Nanobody designs against a barnase inhibitor from Bacteroidota

Target, the inhibitor or one domain of it: MKTVKIDTNKIVDWNSFHKVFSDTMGFPGFYGNNMNAWIDCMTDIDNPGTGMTSVLVGKNETLVIELSNGRDLKERLPEIHEAILECSAFVNLRKLEFNEKALIAVSTNA

Starting nanobody, numbered sequentially like the target: DVQLQESGGGLVQAGGSLRLSCAASGSILRLYGIGWWRQAPGKEREFVARIGRTGMIYLADSVKGRFTISIDSAENTLALQMNRLKPEDTAVYYCFASLRALYWGQGTQVTVSS

In silico complex, binder last:
């Protein structure tokens, strides 16, 4: 199990959301700053060599996304908080469709 | 499991064009990503282009404006149209696809003479 910590105090809008995640995960310079791009980058975190992230997990390993003060984020920016959960679930469909362990678990106090 | 077969590589003069094709054994529309990487002799593999499951297109800065990536759903193939080729584009081009795992083709050589 591998954990990345997201300092939600740095997230104040969509632009800062994408910057925080791209810096933390090492998304490529052509990252499109939208949730479809977020999904595409996160989908392959167990597939080394794609260049879509610097943070990788092994096969059957789950990445924990720890949202510091997730309740605060949900109250301030509910659409962003919901997007993290919904898009993580969408990324996990790749694994669930093959009866494999989820790629992403979101840890939040919301 | 996805099997990928590239075609269309060859020798072309600088300024010319080539079209690479990649045939997939399963439906391309069910993949979580499909695209191209390249590797020049003595260099690390370099991202070229990708289409994600949502239809998002990603291009490396070095090929933007010159290369176009597309899917032909009727033929179940991925295409890379390469225009205004430069000697720096010389490489083995690999098709890749993401489904259960990451799958790679065997590669096709593109050589651009000056």
């Amino acid at each position: 199990m591998k954990t990345v910590k997201i300092d939600t105090n740095k997230i104040v809008d969509w632009n800062s959301f994408h910057k925080v995640f791209s810096d933390t995960m090492g998304f490529p310079g052509f990252y499109g700053n939208n949730m479809n791009a977020w999904i595409d980058c996160m989908t392959d975190i167990d597939n080394p060599g794609t260049g879509m992230t610097s943070v990788l997990v092994g096969k059957n390993e789950t990445l924990v996304i720890e949202l510091s003060n997730g309740r605060d984020l949900k109250e301030r920016l509910p659409e962003i908080h919901e997007a993290i959960l919904e898009c993580s679930a969408f990324v996990n469909l790749r694994k669930l469709e093959f009866n494999e362990k989820a790629l992403i678990a979101v840890s939040t106090n919301a | 499991d996805v099997q990928l077969q590239e075609s269309g590589g060859g020798l072309v003069q600088a300024g010319g064009s080539l079209r690479l094709s990649c045939a997939a054994s399963g439906s391309i529309l069910r993949l979580y990503g499909i695209g191209w990487w390249r590797q020049a002799p003595g260099k690390e593999r370099e991202f070229v282009a990708r289409i994600g499951r949502t239809g998002m297109i990603y291009l490396a800065d070095s090929v933007k404006g010159r290369f176009t990536i597309s899917i032909d759903s009727a033929e179940n193939t991925l295409a890379l149209q390469m225009n205004r080729l430069k000697p720096e584009d010389t490489a083995v081009y690999y098709c890749f696809a993401s489904l259960r795992a990451l799958y790679w083709g065997q590669g096709t050589q593109v050589t651009v003479s000056s």

All structures, and all gains, losses and ties in binding, were computed rather than measured.

1. The starting nanobody was the first template for swaps. Y32R replaced a CDR1 tyrosine that lay against target T43 and R94 and hydrogen-bonded to target E97. In simulations of the complex, the variant was predicted to bind less favorably than the template. Arginine formed a salt bridge with target D46 but sat near the positive target K95, and the CDR3 backbone lost its bonds to target R94. Repulsion and loss of the ring probably outweighed the new ion pair.

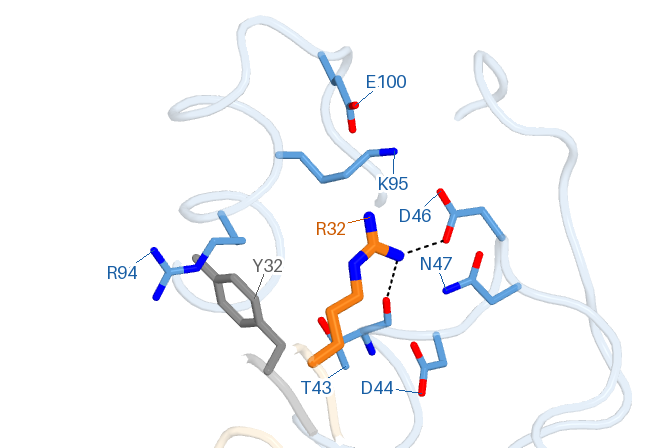
Y32R beside target T43, D46, R94 and K95, with the old side chain gray, the new one orange and target residues blue. In every panel, a dashed line is a polar contact in that particular model; the discussion ignores those that don't recur across predictions.

2. S98A removed a CDR3 hydroxyl that hydrogen-bonded to target D44. Predicted affinity declined sharply, and no reliable pose emerged. Alanine cannot donate a side-chain hydrogen bond, so the aspartate may have been left without a needed partner.

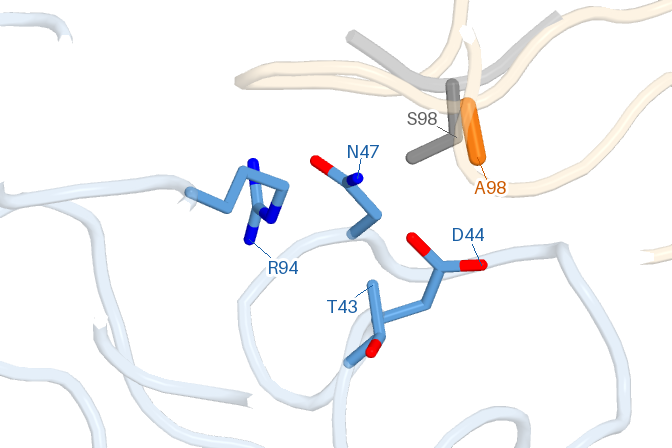
S98A laid onto the template's pose, near target D44 and N47.

3. S98Y put a large aromatic residue in place of the same partner of target D44. The expected effect on affinity was strongly detrimental, and the complex could not be modelled with confidence. Tyrosine carries its hydroxyl much farther from the backbone, so the site probably needed a donor with serine's short reach.

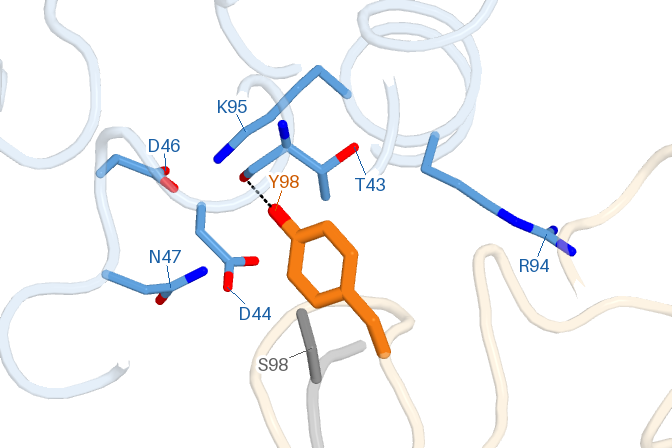
S98Y near target T43, D44 and N47.

4. Y58N replaced a CDR2 tyrosine that rested on target F30, A37 and D40 and hydrogen-bonded to that aspartate. The predicted binding outlook was very negative, with no dependable pose. Asparagine can form hydrogen bonds, but it probably lacked the surface and length to cover the nonpolar residues while reaching the acid.

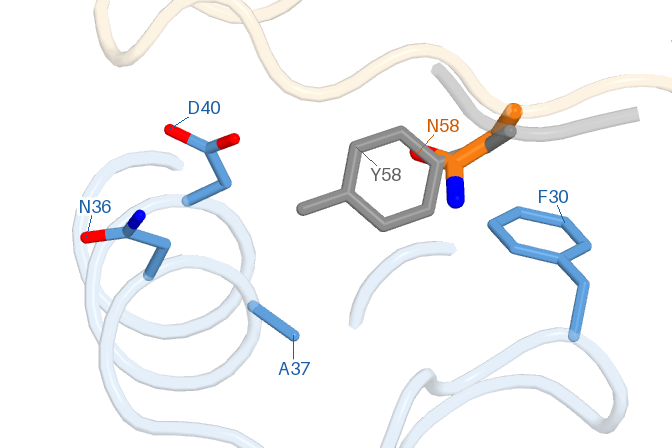
Y58N near target F30, A37 and D40.

5. Y32H, S98D and L102A were made together. Y32 had contacted target T43, R94 and E97, S98 had bonded to target D44, and L102 in CDR3 had leaned on target N47 and T50. According to the prediction, the variant bound far worse than the template, and its placement was uncertain. An aspartate facing target D44 was a plausible cause, though the other swaps also shrank contacting side chains.

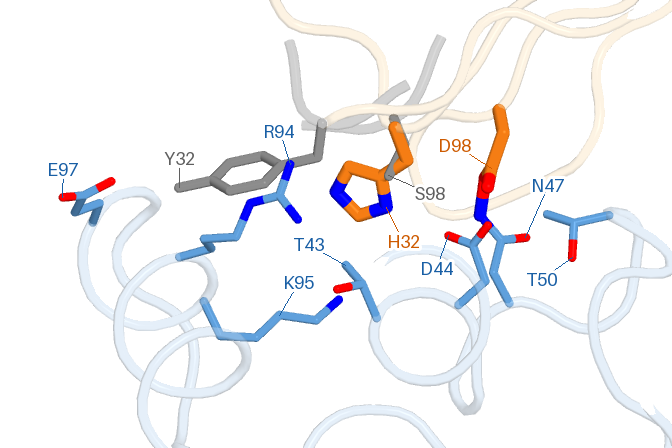
Y32H and S98D near target T43, D44, R94 and E97.

6. L31F, M56N and L99G changed a residue in each CDR. L31 had no lasting target contact, M56 lay against target N34 and N36, and L99 touched target F98 while its backbone bonded to target R94. In simulations, this variant was predicted to bind far more favorably, and it became the template. F31 made no consistent contact, N56 stayed against target N36, and the G99 backbone bonded to target N47. Binder R100 let go of target R94 and F98, while Y32 gained target K95 and F98 and moved its hydrogen bond from target E97 to E100. Glycine may have let CDR3 settle differently and made room for the tyrosine, but no swap was tested alone.

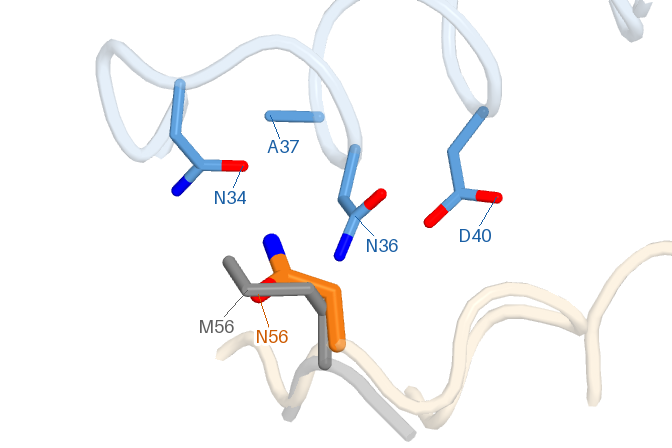
M56N beside target N34 and N36.

7. I34L in CDR1 was combined with T54S and Y58R in CDR2. I34 had no regular target contact, T54 lay on target N36, I39 and D40, and Y58 covered target F30, A37, D40 and M52. Both T54 and Y58 hydrogen-bonded to target D40. Computed affinity fell steeply, and the nanobody adopted a different pose. S54 only grazed target N36, while R58 met target F98 and formed a salt bridge with target E97. Losing the tyrosine's hold may have permitted the shift.

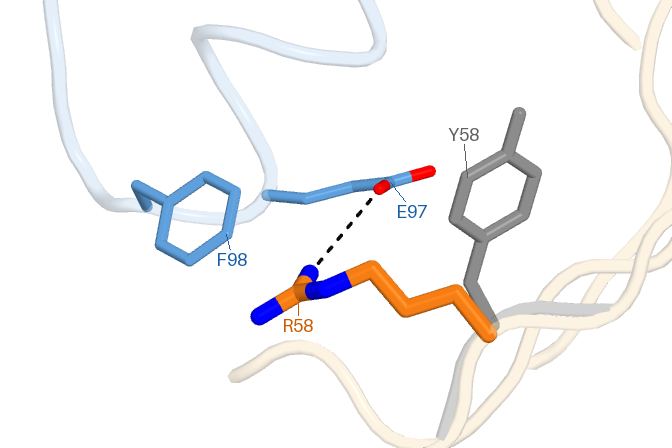
Y58R by target E97 and F98, with the old binder laid onto the new pose.

8. Y32L, Y58I and A101E came next. Y32 had spanned target T43, R94, K95, F98 and E100, Y58 had covered the patch around target F30 and D40, and the A101 backbone in CDR3 had bonded to target N47. The predicted effect on affinity was severely detrimental, and no convincing complex formed. Aliphatic side chains offer neither tyrosine's flat face nor its hydroxyl, which probably mattered, although the glutamate's share was unknown.

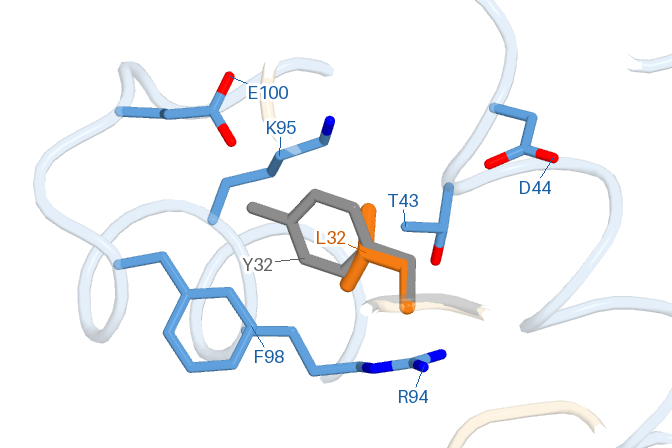
Y32L laid onto the template's pose, near target T43, R94, K95, F98 and E100.

9. T54R lengthened the CDR2 residue that sat against target N36, I39 and D40 and bonded to the aspartate. The modelled binding outlook was negative. Arginine hydrogen-bonded to target N36 and reached target F90, but gave up target I39 and D40. Despite its charge it made no salt bridge, and in this template nothing appeared to replace threonine's close fit.

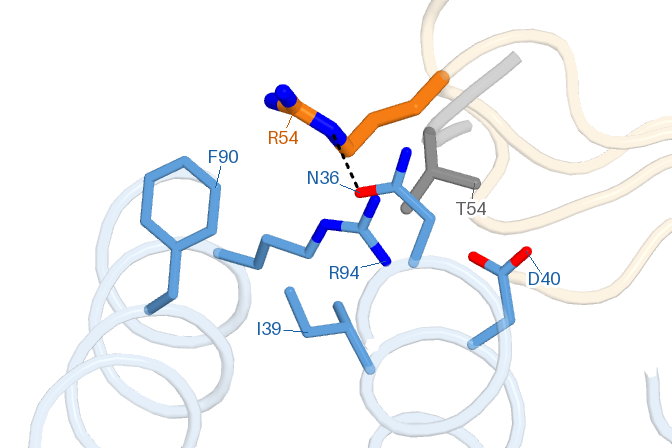
T54R among target N36, I39, D40 and F90.

10. G52S, Y58I and R100E were combined. G52 in CDR2 had just brushed target D40, Y58 had bonded to that acid, and R100 in CDR3 had rested on target E100 with its backbone bonded to target K59. The variant was predicted to bind much worse than the template and had no trustworthy pose. Removing the tyrosine again was a likely contributor, as was placing a negative charge beside target E100.

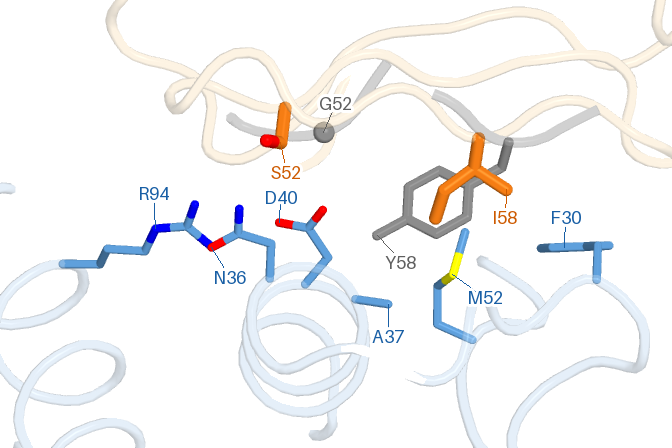
Y58I and G52S near target F30, A37, D40 and M52.

11. L102T changed a CDR3 leucine that lay on target G49 and T50, its backbone bonded to target N47. In simulations, the variant was predicted to bind more favorably, and it was carried forward as the template. Threonine kept the contact with target T50 and hydrogen-bonded to the backbone of target P48, while binder A101 lost its bond to target N47. A small hydroxyl side chain may have suited the loop's exposed backbone in this setting.

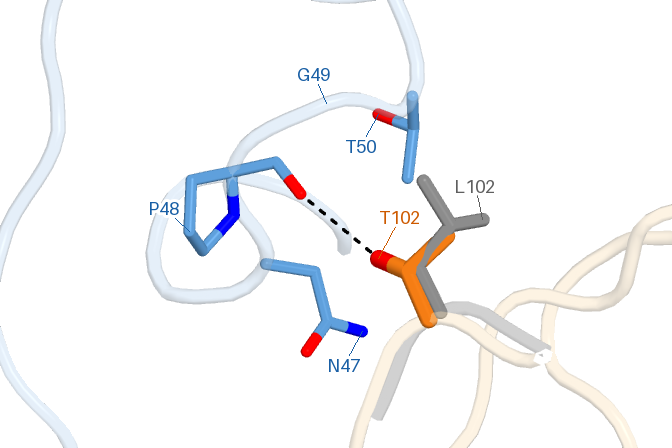
L102T against target N47, P48, G49 and T50.

12. G52N, R100Y and A101L enlarged or reshaped residues in CDR2 and CDR3. G52 had skimmed target D40, R100 had contacted target K59, N99 and E100, and A101 had lightly touched target N47 and K59. Predicted affinity held steady, and the template was kept. N52 and binder N56 both bonded to target D40, but N56 left target N34 and N36, and Y58 left target A37. Y100 retained the backbone bond to target K59 and lay against target E100, while L101 made little contact. Gains and losses may have cancelled.

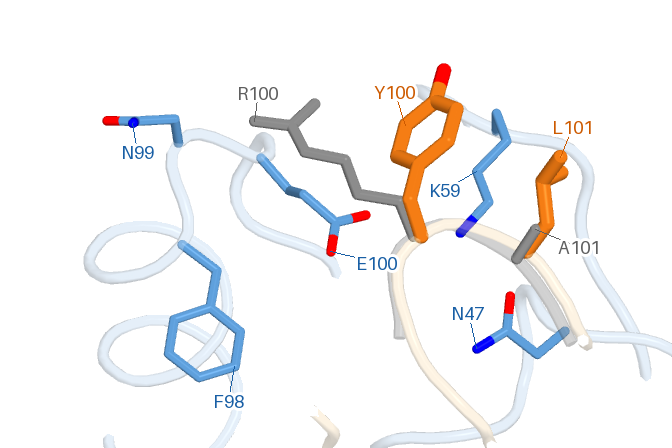
R100Y and A101L near target N47, K59, N99 and E100.

13. L29S in CDR1 accompanied R53L and T54R in CDR2. L29 had no persistent target contact, R53 lay against target F98 and the like-charged R94, and T54 held target N36, I39 and D40. The expected effect on affinity was beneficial, and this design became the template. L53 nestled against target N36, I39, F90 and R94, and its backbone bonded to target D40. R54 bonded to target N36, S29 grazed target F98, and N56 lost its bond to target N34. Since T54R alone had been unfavorable, leucine plausibly relieved the repulsion and took over threonine's contacts, though it was never tested separately.

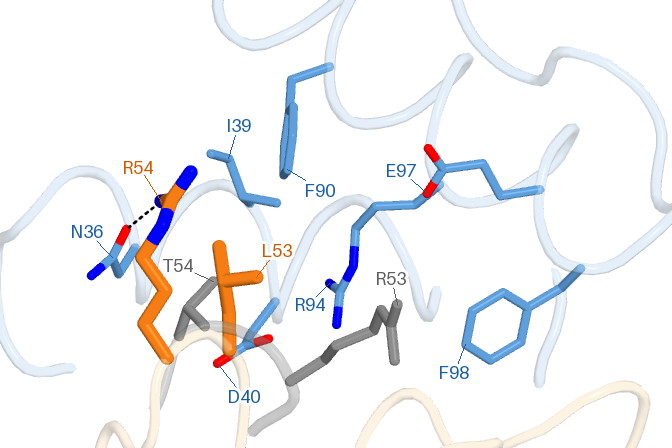
R53L and T54R beside target N36, I39, D40, F90 and R94.

14. G52S, R54N and Y58S all fell in CDR2, where G52 brushed target D40, R54 bonded to target N36 and Y58 covered target F30, A37, D40 and M52. The computed binding outlook was strongly negative. S52 bonded to target D40 and binder R50 formed a salt bridge with it, but N54 and S58 hardly reached the target. L53 slipped off target N36 and I39, and Y32 lost its backbone bond to target R94. The new polar contacts apparently could not replace the lost packing.

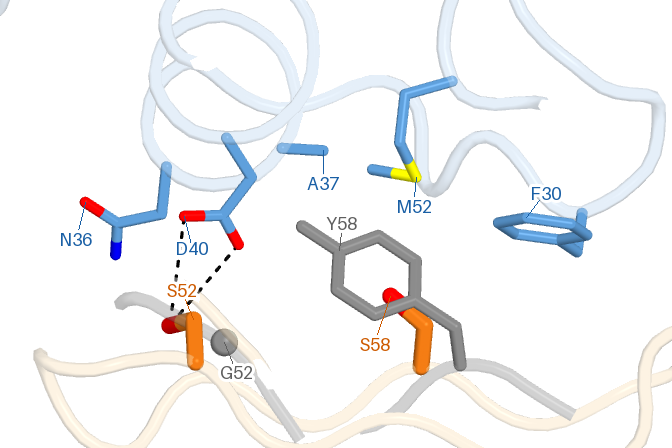
Y58S and G52S near target F30, A37, D40 and M52.

15. G52Q added a long side chain where glycine had only skirted target D40. According to the prediction, the variant bound far worse than the template. Glutamine lay against the aspartate and hydrogen-bonded to it, but Y32 came away from target R94 and L53 from target N36. The shorter asparagine had been tolerated in another combination, so glutamine's extra length may have displaced its neighbors.

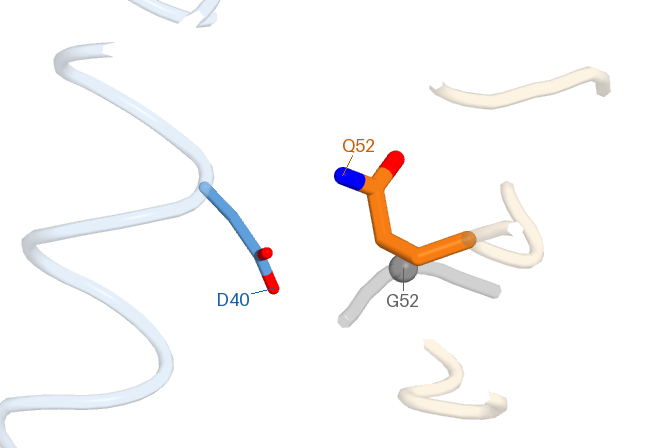
G52Q beside target D40.

16. A101S added a hydroxyl to a CDR3 residue whose backbone bonded to target N47. In simulations, the variant was predicted to bind about as favorably as the template, which stayed in place. Serine only brushed that asparagine, suggesting that neither this side chain nor the backbone bond was decisive.

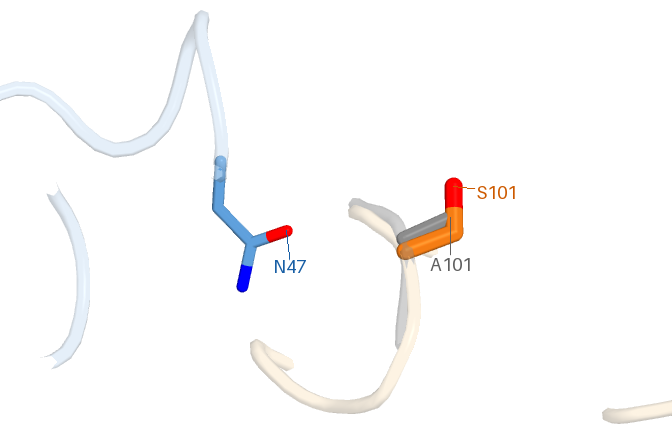
A101S near target N47.

17. Y32W enlarged the CDR1 ring that lay on target T43, R94, K95 and F98, bonding to target E100 and, through its backbone, to target R94. Modelled affinity declined greatly. Tryptophan still touched target T43, R94 and F98 but made neither hydrogen bond, and L53 shifted off target N36, I39 and F90. Aromatic character was apparently not enough without tyrosine's size and hydroxyl.

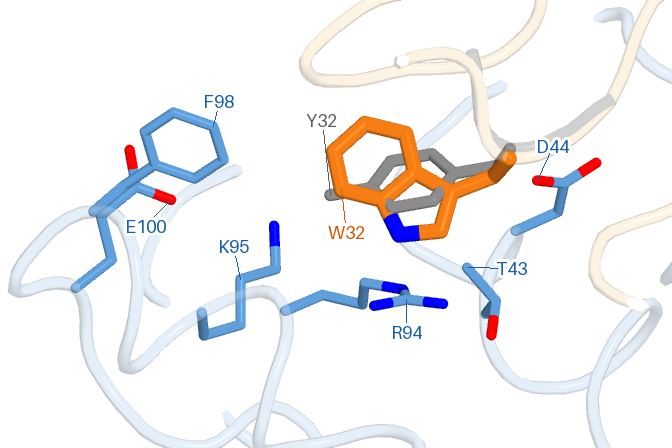
Y32W among target T43, R94, K95, F98 and E100.

18. F31L, Y58K and S98D touched every CDR. F31 had grazed target F98, Y58 had covered the patch around target F30 and D40, and S98 had bonded to target D44 and N47. The predicted effect on affinity was heavily detrimental, and the pose was unresolved. Positions 58 and 98 had each been sensitive to single swaps, so either change could have been enough.

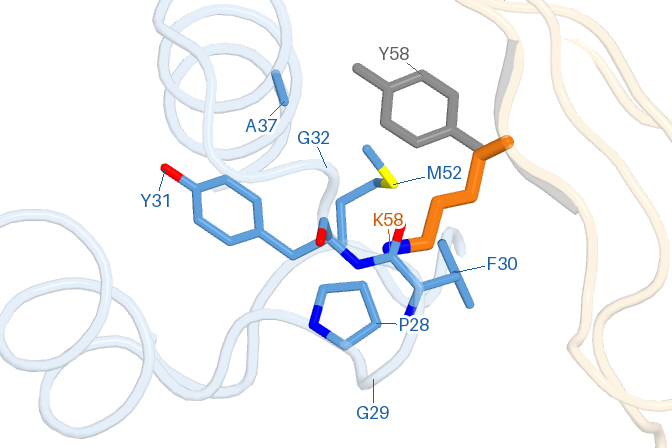
Y58K laid onto the template's pose, near target F30, A37 and M52.

19. T102L restored the original leucine where threonine bonded to target N47 and the P48 backbone and rested on target T50. The predicted binding outlook was neutral, and threonine was retained. Leucine kept the backbone bond to target N47 and lay on target G49 and T50, while framework W37 lost touch with target G51. Threonine's earlier advantage thus seemed to depend on the template, for reasons the contacts did not explain.

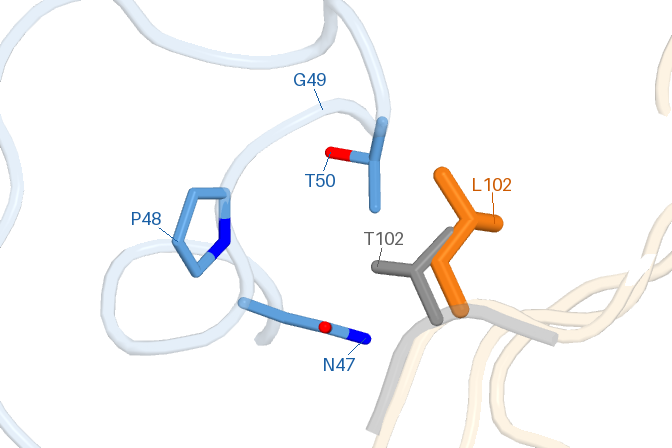
T102L against target N47, P48, G49 and T50.

The best design was the one from paragraph 13, carrying L29S, L31F, R53L, T54R, M56N, L99G and L102T. It was predicted to bind far better than the start, with a confidently modelled interface.

Final sequence: DVQLQESGGGLVQAGGSLRLSCAASGSISRFYGIGWWRQAPGKEREFVARIGLRGNIYLADSVKGRFTISIDSAENTLALQMNRLKPEDTAVYYCFASGRATYWGQGTQVTVSS

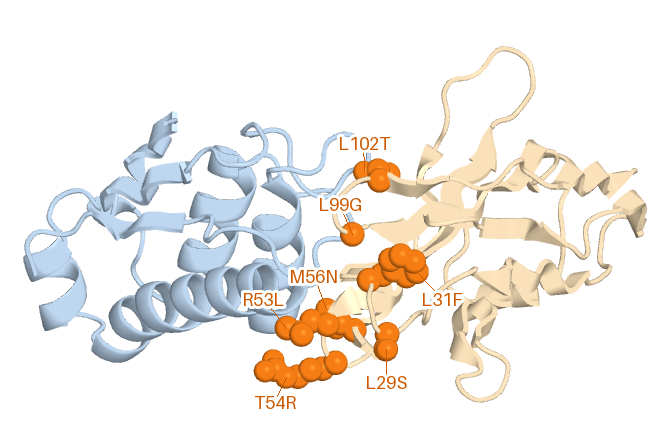
The final complex, with the target pale blue, the binder pale orange and side chains that differ from the start as orange spheres.

Against this target, the predictions favored tyrosine at binder 32, between target T43 and the helix bearing R94, K95 and F98, and tyrosine at binder 58, covering target F30 and bonding to D40. They also favored a short hydrogen-bond donor, serine, at binder 98 facing target D44. Every design that replaced any of these fared worse. Binder R50, paired with target D44, and framework W37 and F47, against target G51 and F30, supported the interface but were never varied.

Within combined swaps, the predictions favored a hydrophobic leucine at binder 53 against target I39 and F90, and a flexible glycine at binder 99, in a CDR3 whose backbone bonded to target N47. Arginine at binder 54 was accepted only alongside L29S and R53L. Binder 101 was fairly tolerant, and binder 102 took threonine or leucine. The models argued against a long side chain at binder 52, positive charge beside target R94 and K95, probably an acid facing target D44, and new polar bonds gained at the cost of existing packing.